User: The target is the Nudix hydrolase domain of the NAD-capped RNA hydrolase NudC from Stutzerimonas stutzeri.

Target sequence: PRLSPSMIVLVTRGDELLLARSPRFAPGVYSTLAGYVEPGESVEQCVAREVREEVGVDIHPPQYIASQGWPFPHSLMLGFHAEYAGGEIVPQPEEIEDARWFHIDNLPALPARQSIARYLIELY

Starting minibinder: NTIKENRKVLLIEGANMGPPEDPEIRRWLGILARAIERGEDLSEYKRIMREKFPDDPDLNRMLSNLR

Structure prediction before any mutation:
Amino acid sequence: PRLSPSMIVLVTRGDELLLARSPRFAPGVYSTLAGYVEPGESVEQCVAREVREEVGVDIHPPQYIASQGWPFPHSLMLGFHAEYAGGEIVPQPEEIEDARWFHIDNLPALPARQSIARYLIELY
Amino acid sequence: NTIKENRKVLLIEGANMGPPEDPEIRRWLGILARAIERGEDLSEYKRIMREKFPDDPDLNRMLSNLR
């Protein structure tokens, strides 16, 4: 059997979280960023690449937090926190409907409580 | 391509909904994921899953986003 590794990352800047949504999300819901690891890169490299591709910002090296299998049997999601290191948010328009900084005291609607995306947000 | 698009939908929906508690939903998600990887027609899988799990809005949203 084979596992397809993927990453989920919460990008942070002090008391602010970078959250994004696609048109497919339930109305008003924002979440962390996600992507598959591509051949030849480490998972840390994948995190930085996906963040830059999807929202245009740079990050410091990510910190691994937790993992989740999904769907069984062939995927493993690896969850990270990563500190913002520079750049302006430029959403990739074909994937990201909106992306912005949200203060931790004024968060939008979030993913389900049992999700890895919610866990990364609440742990911060 | 459809396979890549469906794989991304499954990843994102999984990250946002988390693992379902119902083991039957988990089993059918595994069946569906395999069908996606093989490029199979998903129509019958989606029909069956909507019948079996009509009251799960996150699951039904995911099914609607798969092609």

Expert: All structures and outcomes here are computed predictions, with no experimental check behind them.

User: What does A15S do to the binder's affinity for the target?

Expert: It sharply lowers predicted affinity. Ala15, in the binder's first helix, rests against target Ile8 while its backbone hydrogen-bonds to target Ser115 and Ala117. The serine design cannot be placed reliably, so its contacts are unknown. A hydroxyl may be hard to accommodate in this close, nonpolar fit. The starting binder remains the parent sequence.

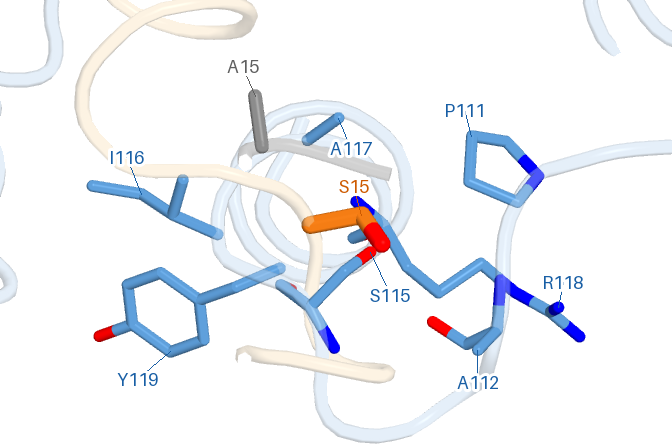
A15S is overlaid on the parent's pose near target Ser115 and Ala117, with the old side chain gray, the new one orange and target residues blue. In every panel, a dashed line is a polar contact in that particular model; the text goes by what most predictions agree on, which may be fewer bonds.

User: Rank P19I against the parent sequence: which binds the target more strongly?

Expert: The variant is predicted to be stronger. In the loop after the binder's first helix, Pro19 touches target Gln68, whereas Ile19 lies against target Trp70. Binder Pro20 shifts from that tryptophan to target Phe72, which binder Leu29 also meets, and binder Ala15 reaches target Met77. The added hydrophobic packing plausibly outweighs the loss of backbone hydrogen bonds from binder Arg7 and Leu10 to target Tyr36 and Trp70. This design becomes the parent sequence.

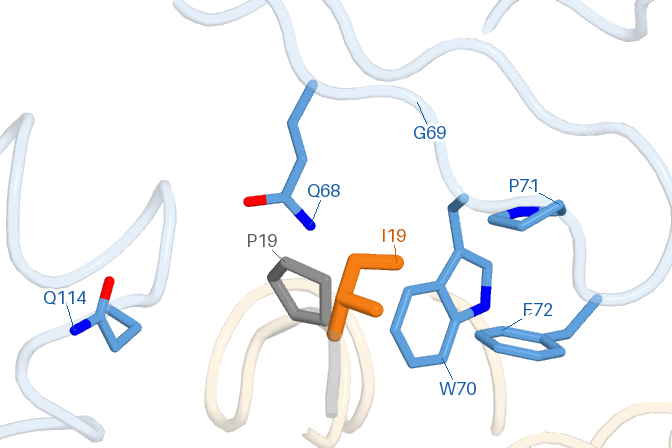
P19I is shown with target Gln68, Trp70 and Phe72.

User: What is the net effect on binding when the parent sequence takes on A33K?

Expert: A net loss is predicted. Ala33, in the binder's second helix, nestles against target Phe72 and Pro73. Lysine trades that packing for a hydrogen bond to the proline's backbone, and binder Pro20 and Glu37 lose touch with the same patch. A long, charged side chain seems a poor match for these rings.

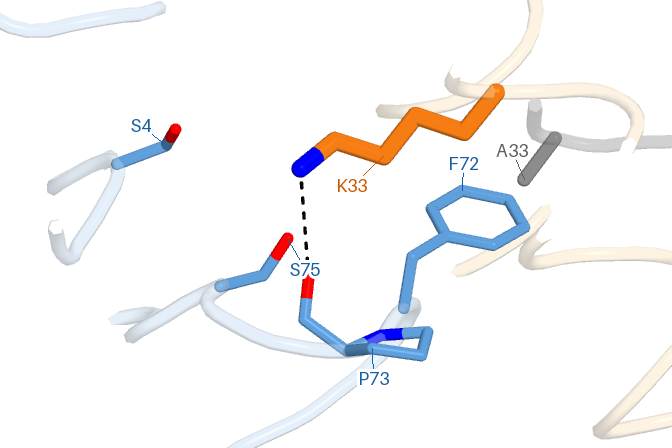
A33K is shown beside target Phe72 and Pro73.

User: What does G14P do to affinity?

Expert: Predicted affinity falls steeply. Binder Gly14 only grazes target Gln68, Trp70 and Met77, and the proline design has no dependable bound structure. Proline lacks the amide hydrogen used in helical bonding and restricts the backbone, so it may distort this part of the first helix.

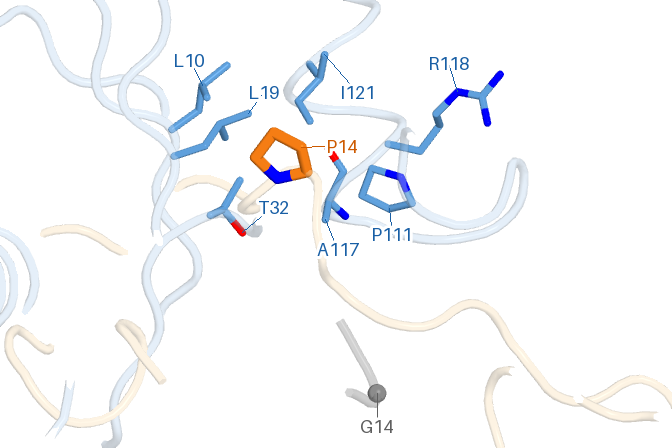
G14P is overlaid on the parent's pose, with target Thr32, Pro111 and Ala117 drawn.

User: Which binds more strongly, N65F or the parent sequence?

Expert: Neither; they are predicted to be equivalent. Asn65, in the binder's fourth helix, leans on target Arg24, and phenylalanine does the same without finding another partner. The change is not kept.

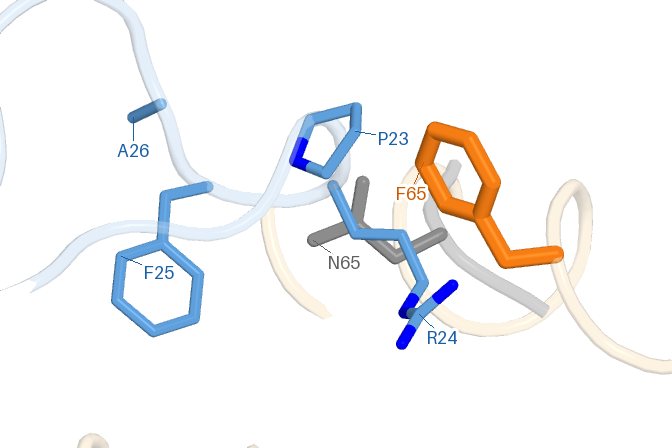
N65F is shown near target Arg24 and Phe25.

User: What is the net effect of N65V?

Expert: No net effect on binding is predicted. Valine retains the contact with target Arg24 and adds target Phe25, but this extra nonpolar contact apparently contributes little. The binder keeps Asn65.

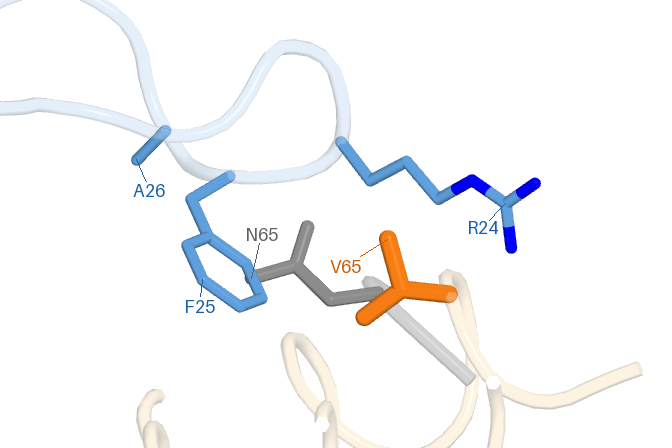
N65V is shown with target Arg24, Phe25 and Ala26.

User: What does M62Y do to affinity?

Expert: It lowers predicted affinity. Both methionine and tyrosine merely brush target Trp70 from the fourth helix. Elsewhere, binder Lys8 loses its hydrogen bond to the backbone of target Ala34, and binder Ala15 parts from target Met77. The rigid ring may shift the binder's helices, making the cost indirect.

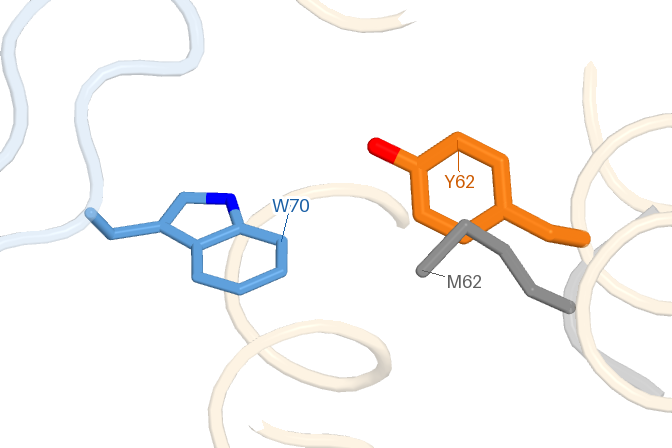
M62Y is shown with target Trp70.

User: How does L11A rank against the parent sequence?

Expert: The parent is predicted to bind far more strongly. Leu11 extends from the binder's first helix to sit among target Ser6, Ala34, Gly35, Tyr36 and Met77. Alanine reaches only the tyrosine, and binder Ala15 also loses target Met77. A methyl group probably leaves empty much of the pocket that leucine fills.

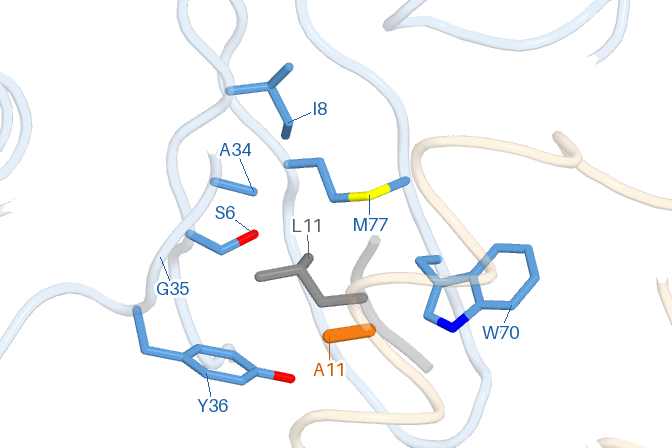
L11A is shown among target Ser6, Ala34, Gly35, Tyr36 and Met77.

User: What is the net effect on binding of N65W?

Expert: Essentially none is predicted. Tryptophan touches target Arg24, as binder Asn65 does, and extends to target Pro23. Even a large aromatic surface seems to gain nothing here, so the parent sequence stands.

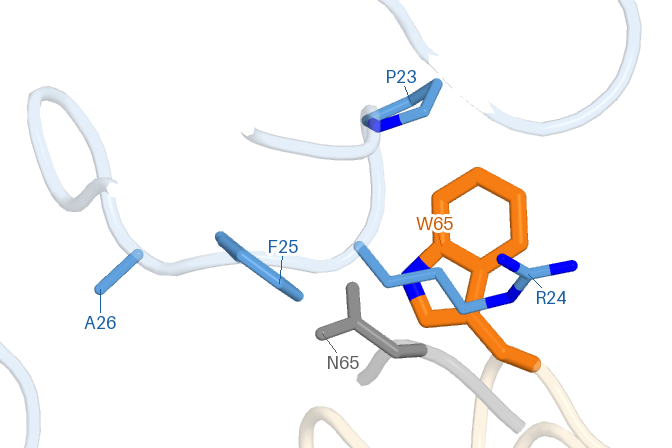
N65W is shown beside target Pro23 and Arg24.

User: What does N65Y do to affinity?

Expert: Predicted affinity holds steady. Where binder Asn65 simply touches target Arg24, tyrosine lies against target Arg24 and Phe25, hydrogen-bonds to the backbone of target Ala26, and bonds to the arginine through its own backbone. Binder Ile12 loses target Phe25, which might offset these gains, though a tolerant position better explains all the substitutions here. The change is not carried forward.

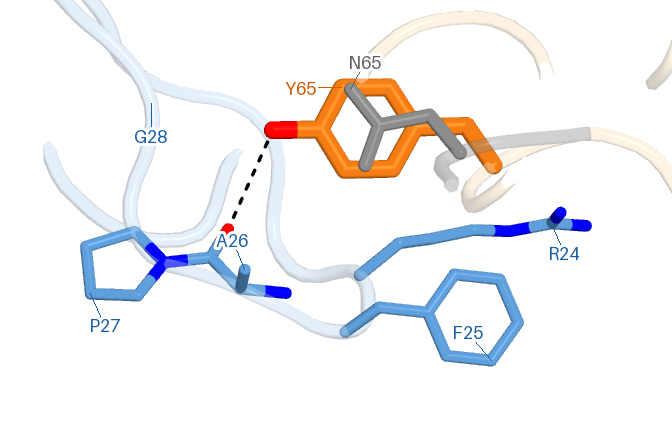
N65Y is shown with target Arg24, Phe25 and Ala26.

User: Rank A33W against the parent sequence: which is stronger?

Expert: The parent has the stronger predicted binding. Tryptophan meets target Phe72 and Pro73, as alanine does, but binder Glu37 loses that proline, binder Lys8 loses its salt bridge to target Glu50, and binder Ala15 leaves target Met77. Binder Arg7 does regain its backbone bond to target Tyr36. Together with A33K, this suggests that bulk at position 33 disturbs how the binder sits.

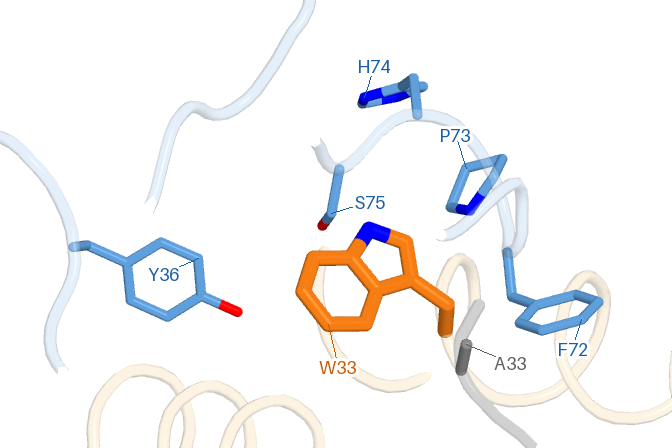
A33W is shown near target Phe72 and Pro73.

User: What is the net effect of altering the parent sequence with R26K?

Expert: Modelled binding is about the same. Arginine and lysine both rest on target Phe72 from the second helix, and each offers a long chain with a positive tip. The contact between binder Ala15 and target Met77 disappears at no evident cost. The binder keeps Arg26.

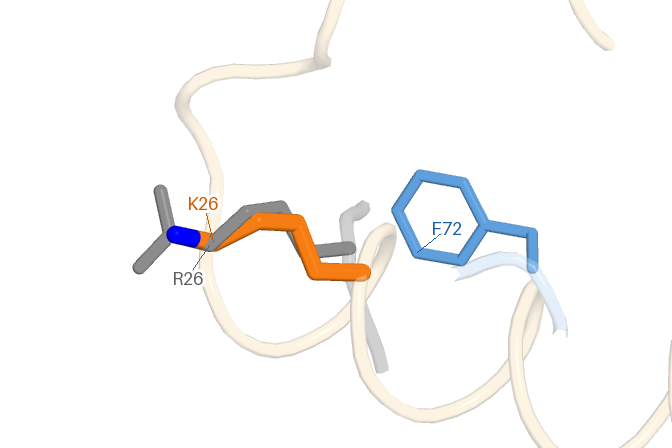
R26K is shown beside target Phe72.

User: What does L29G do to affinity?

Expert: It reduces predicted affinity. Leu29, in the binder's second helix, presses against target Phe72. Glycine hardly reaches that ring, and binder Arg26 loses it too. New hydrogen bonds from binder Arg7 to target Ser4 and Tyr36, and contact between binder Pro20 and target Trp70, apparently fail to compensate. Glycine removes hydrophobic surface and may also loosen the helix.

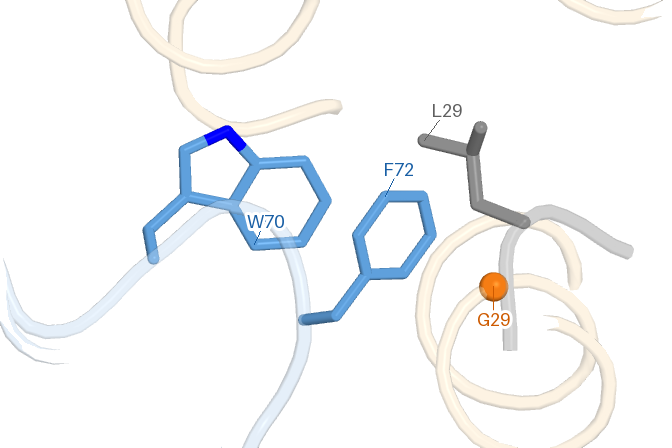
L29G is shown with target Trp70 and Phe72.

User: Which binds more strongly, R61V or the parent sequence?

Expert: They look equivalent in the predictions. Arg61, in the binder's fourth helix, only skims target Ala26, and valine only skims target Arg24. There seems to be little to lose, and the parent sequence stays.

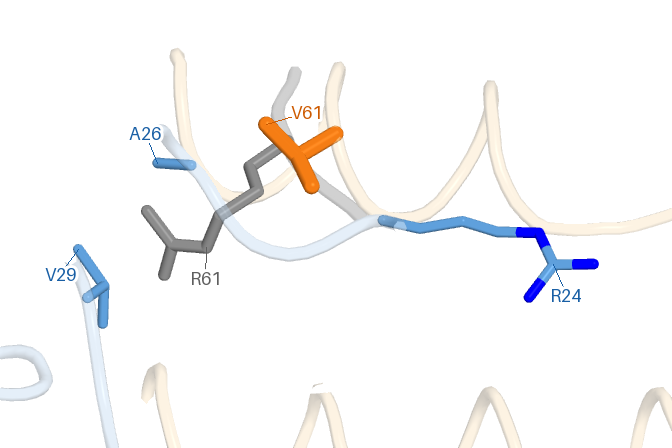
R61V is shown near target Arg24 and Ala26.

User: What is the net effect of R61H?

Expert: No meaningful shift in binding is expected. Histidine replaces arginine's glancing contact with a hydrogen bond to the backbone of target Arg24 and packing against target Phe25, while binder Ala15 loses target Met77. As at position 65, more contact with this target loop brings no clear reward. The binder keeps Arg61.

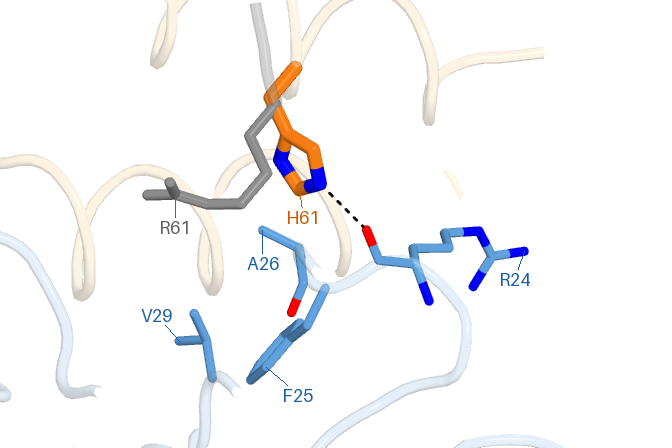
R61H is shown with target Arg24, Phe25 and Ala26.

User: What does N16V do to affinity?

Expert: It lowers predicted affinity. Asn16, in the binder's first helix, hydrogen-bonds to target Ser31, touches target Pro111 and makes a backbone-to-backbone bond with target Ala112. Valine preserves the latter interactions, adding contact with target Phe25 and a backbone bond to target Ser115, while binder Ala15 loses target Met77. Its nonpolar side chain cannot bond to target Ser31, which is the likeliest cost.

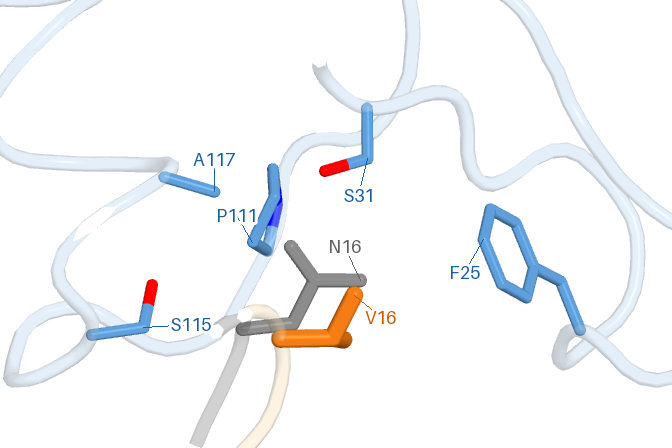
N16V is shown among target Phe25, Ser31, Pro111 and Ser115.

User: How does E13Y rank against the parent sequence?

Expert: The variant is predicted to bind more strongly. Glu13, in the binder's first helix, scarcely reaches target Phe25, whereas tyrosine settles against target Trp70. Binder Leu10 joins it on that tryptophan and binder Arg61 gains target Arg24, although binder Ala15 loses target Met77. An aromatic ring probably helps cover the broad indole surface in a way glutamate cannot. This design, which retains P19I, becomes the parent sequence.

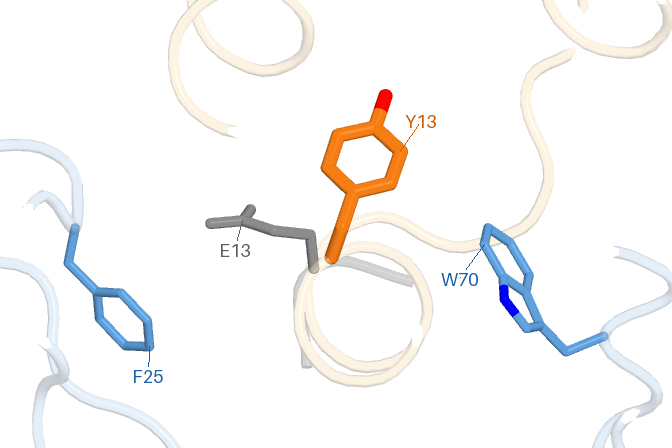
E13Y is shown with target Phe25 and Trp70.

User: What is the net effect on binding of L10P?

Expert: A large loss is predicted. Binder Leu10 lies against target Trp70 and Phe72; proline gives up that packing and makes a backbone hydrogen bond to the tryptophan. Binder Lys8 and Asn16 lose their bonds to target Ala34 and Ser31, and binder Ala33 leaves target Pro73. Binder Glu5, Asn6 and Arg7 pick up target Glu95, Arg24 and Tyr36, respectively. Such scattered shifts suggest that proline disturbs the first helix as well as removing a useful side chain.

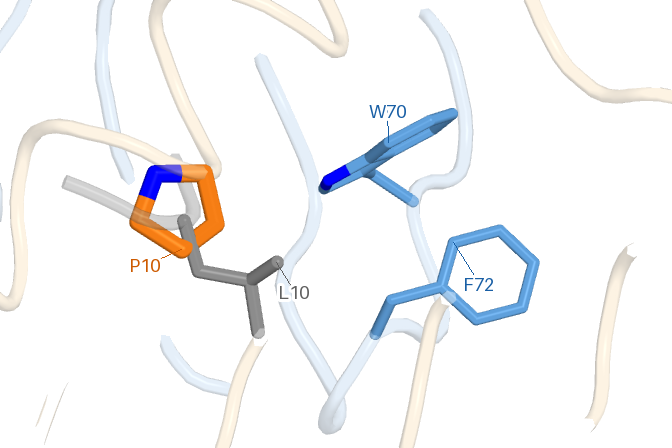
L10P is shown beside target Trp70 and Phe72.

User: Which design is best overall?

Expert: E13Y/P19I, which is predicted to bind far better than the starting binder and has a confidently modelled interface.

Its sequence is: NTIKENRKVLLIYGANMGIPEDPEIRRWLGILARAIERGEDLSEYKRIMREKFPDDPDLNRMLSNLR

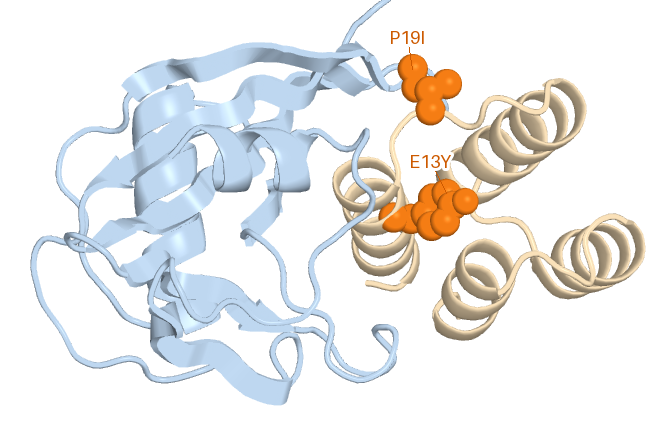
The whole complex shows the target in pale blue and the binder in pale orange, with the E13Y/P19I side chains as orange spheres.

User: What does this target want from a binder?

Expert: The predictions favor a well-seated first helix. On the binder, that means a pocket-filling hydrophobic residue like Leu11, small residues like Gly14 and Ala15, and a polar side chain like Asn16 to reach target Ser31. Binder Lys8 supplies positive charge to target Glu50, Glu54 and Glu95, though no change tests it directly.

They also favor nonpolar cover for target Trp70, Phe72 and Pro73. Both improvements place a side chain on the tryptophan, aromatic at binder position 13 and branched aliphatic at 19. Binder Leu10, Leu29 and a compact Ala33 complete the patch. Binder positions 61 and 65 tolerate varied side chains without benefit, and position 26 accepts lysine.

The predictions argue against proline at binder positions 10 and 14, serine at 15, valine at 16, trimming the leucines at 11 and 29, bulky residues at 33, and tyrosine at 62.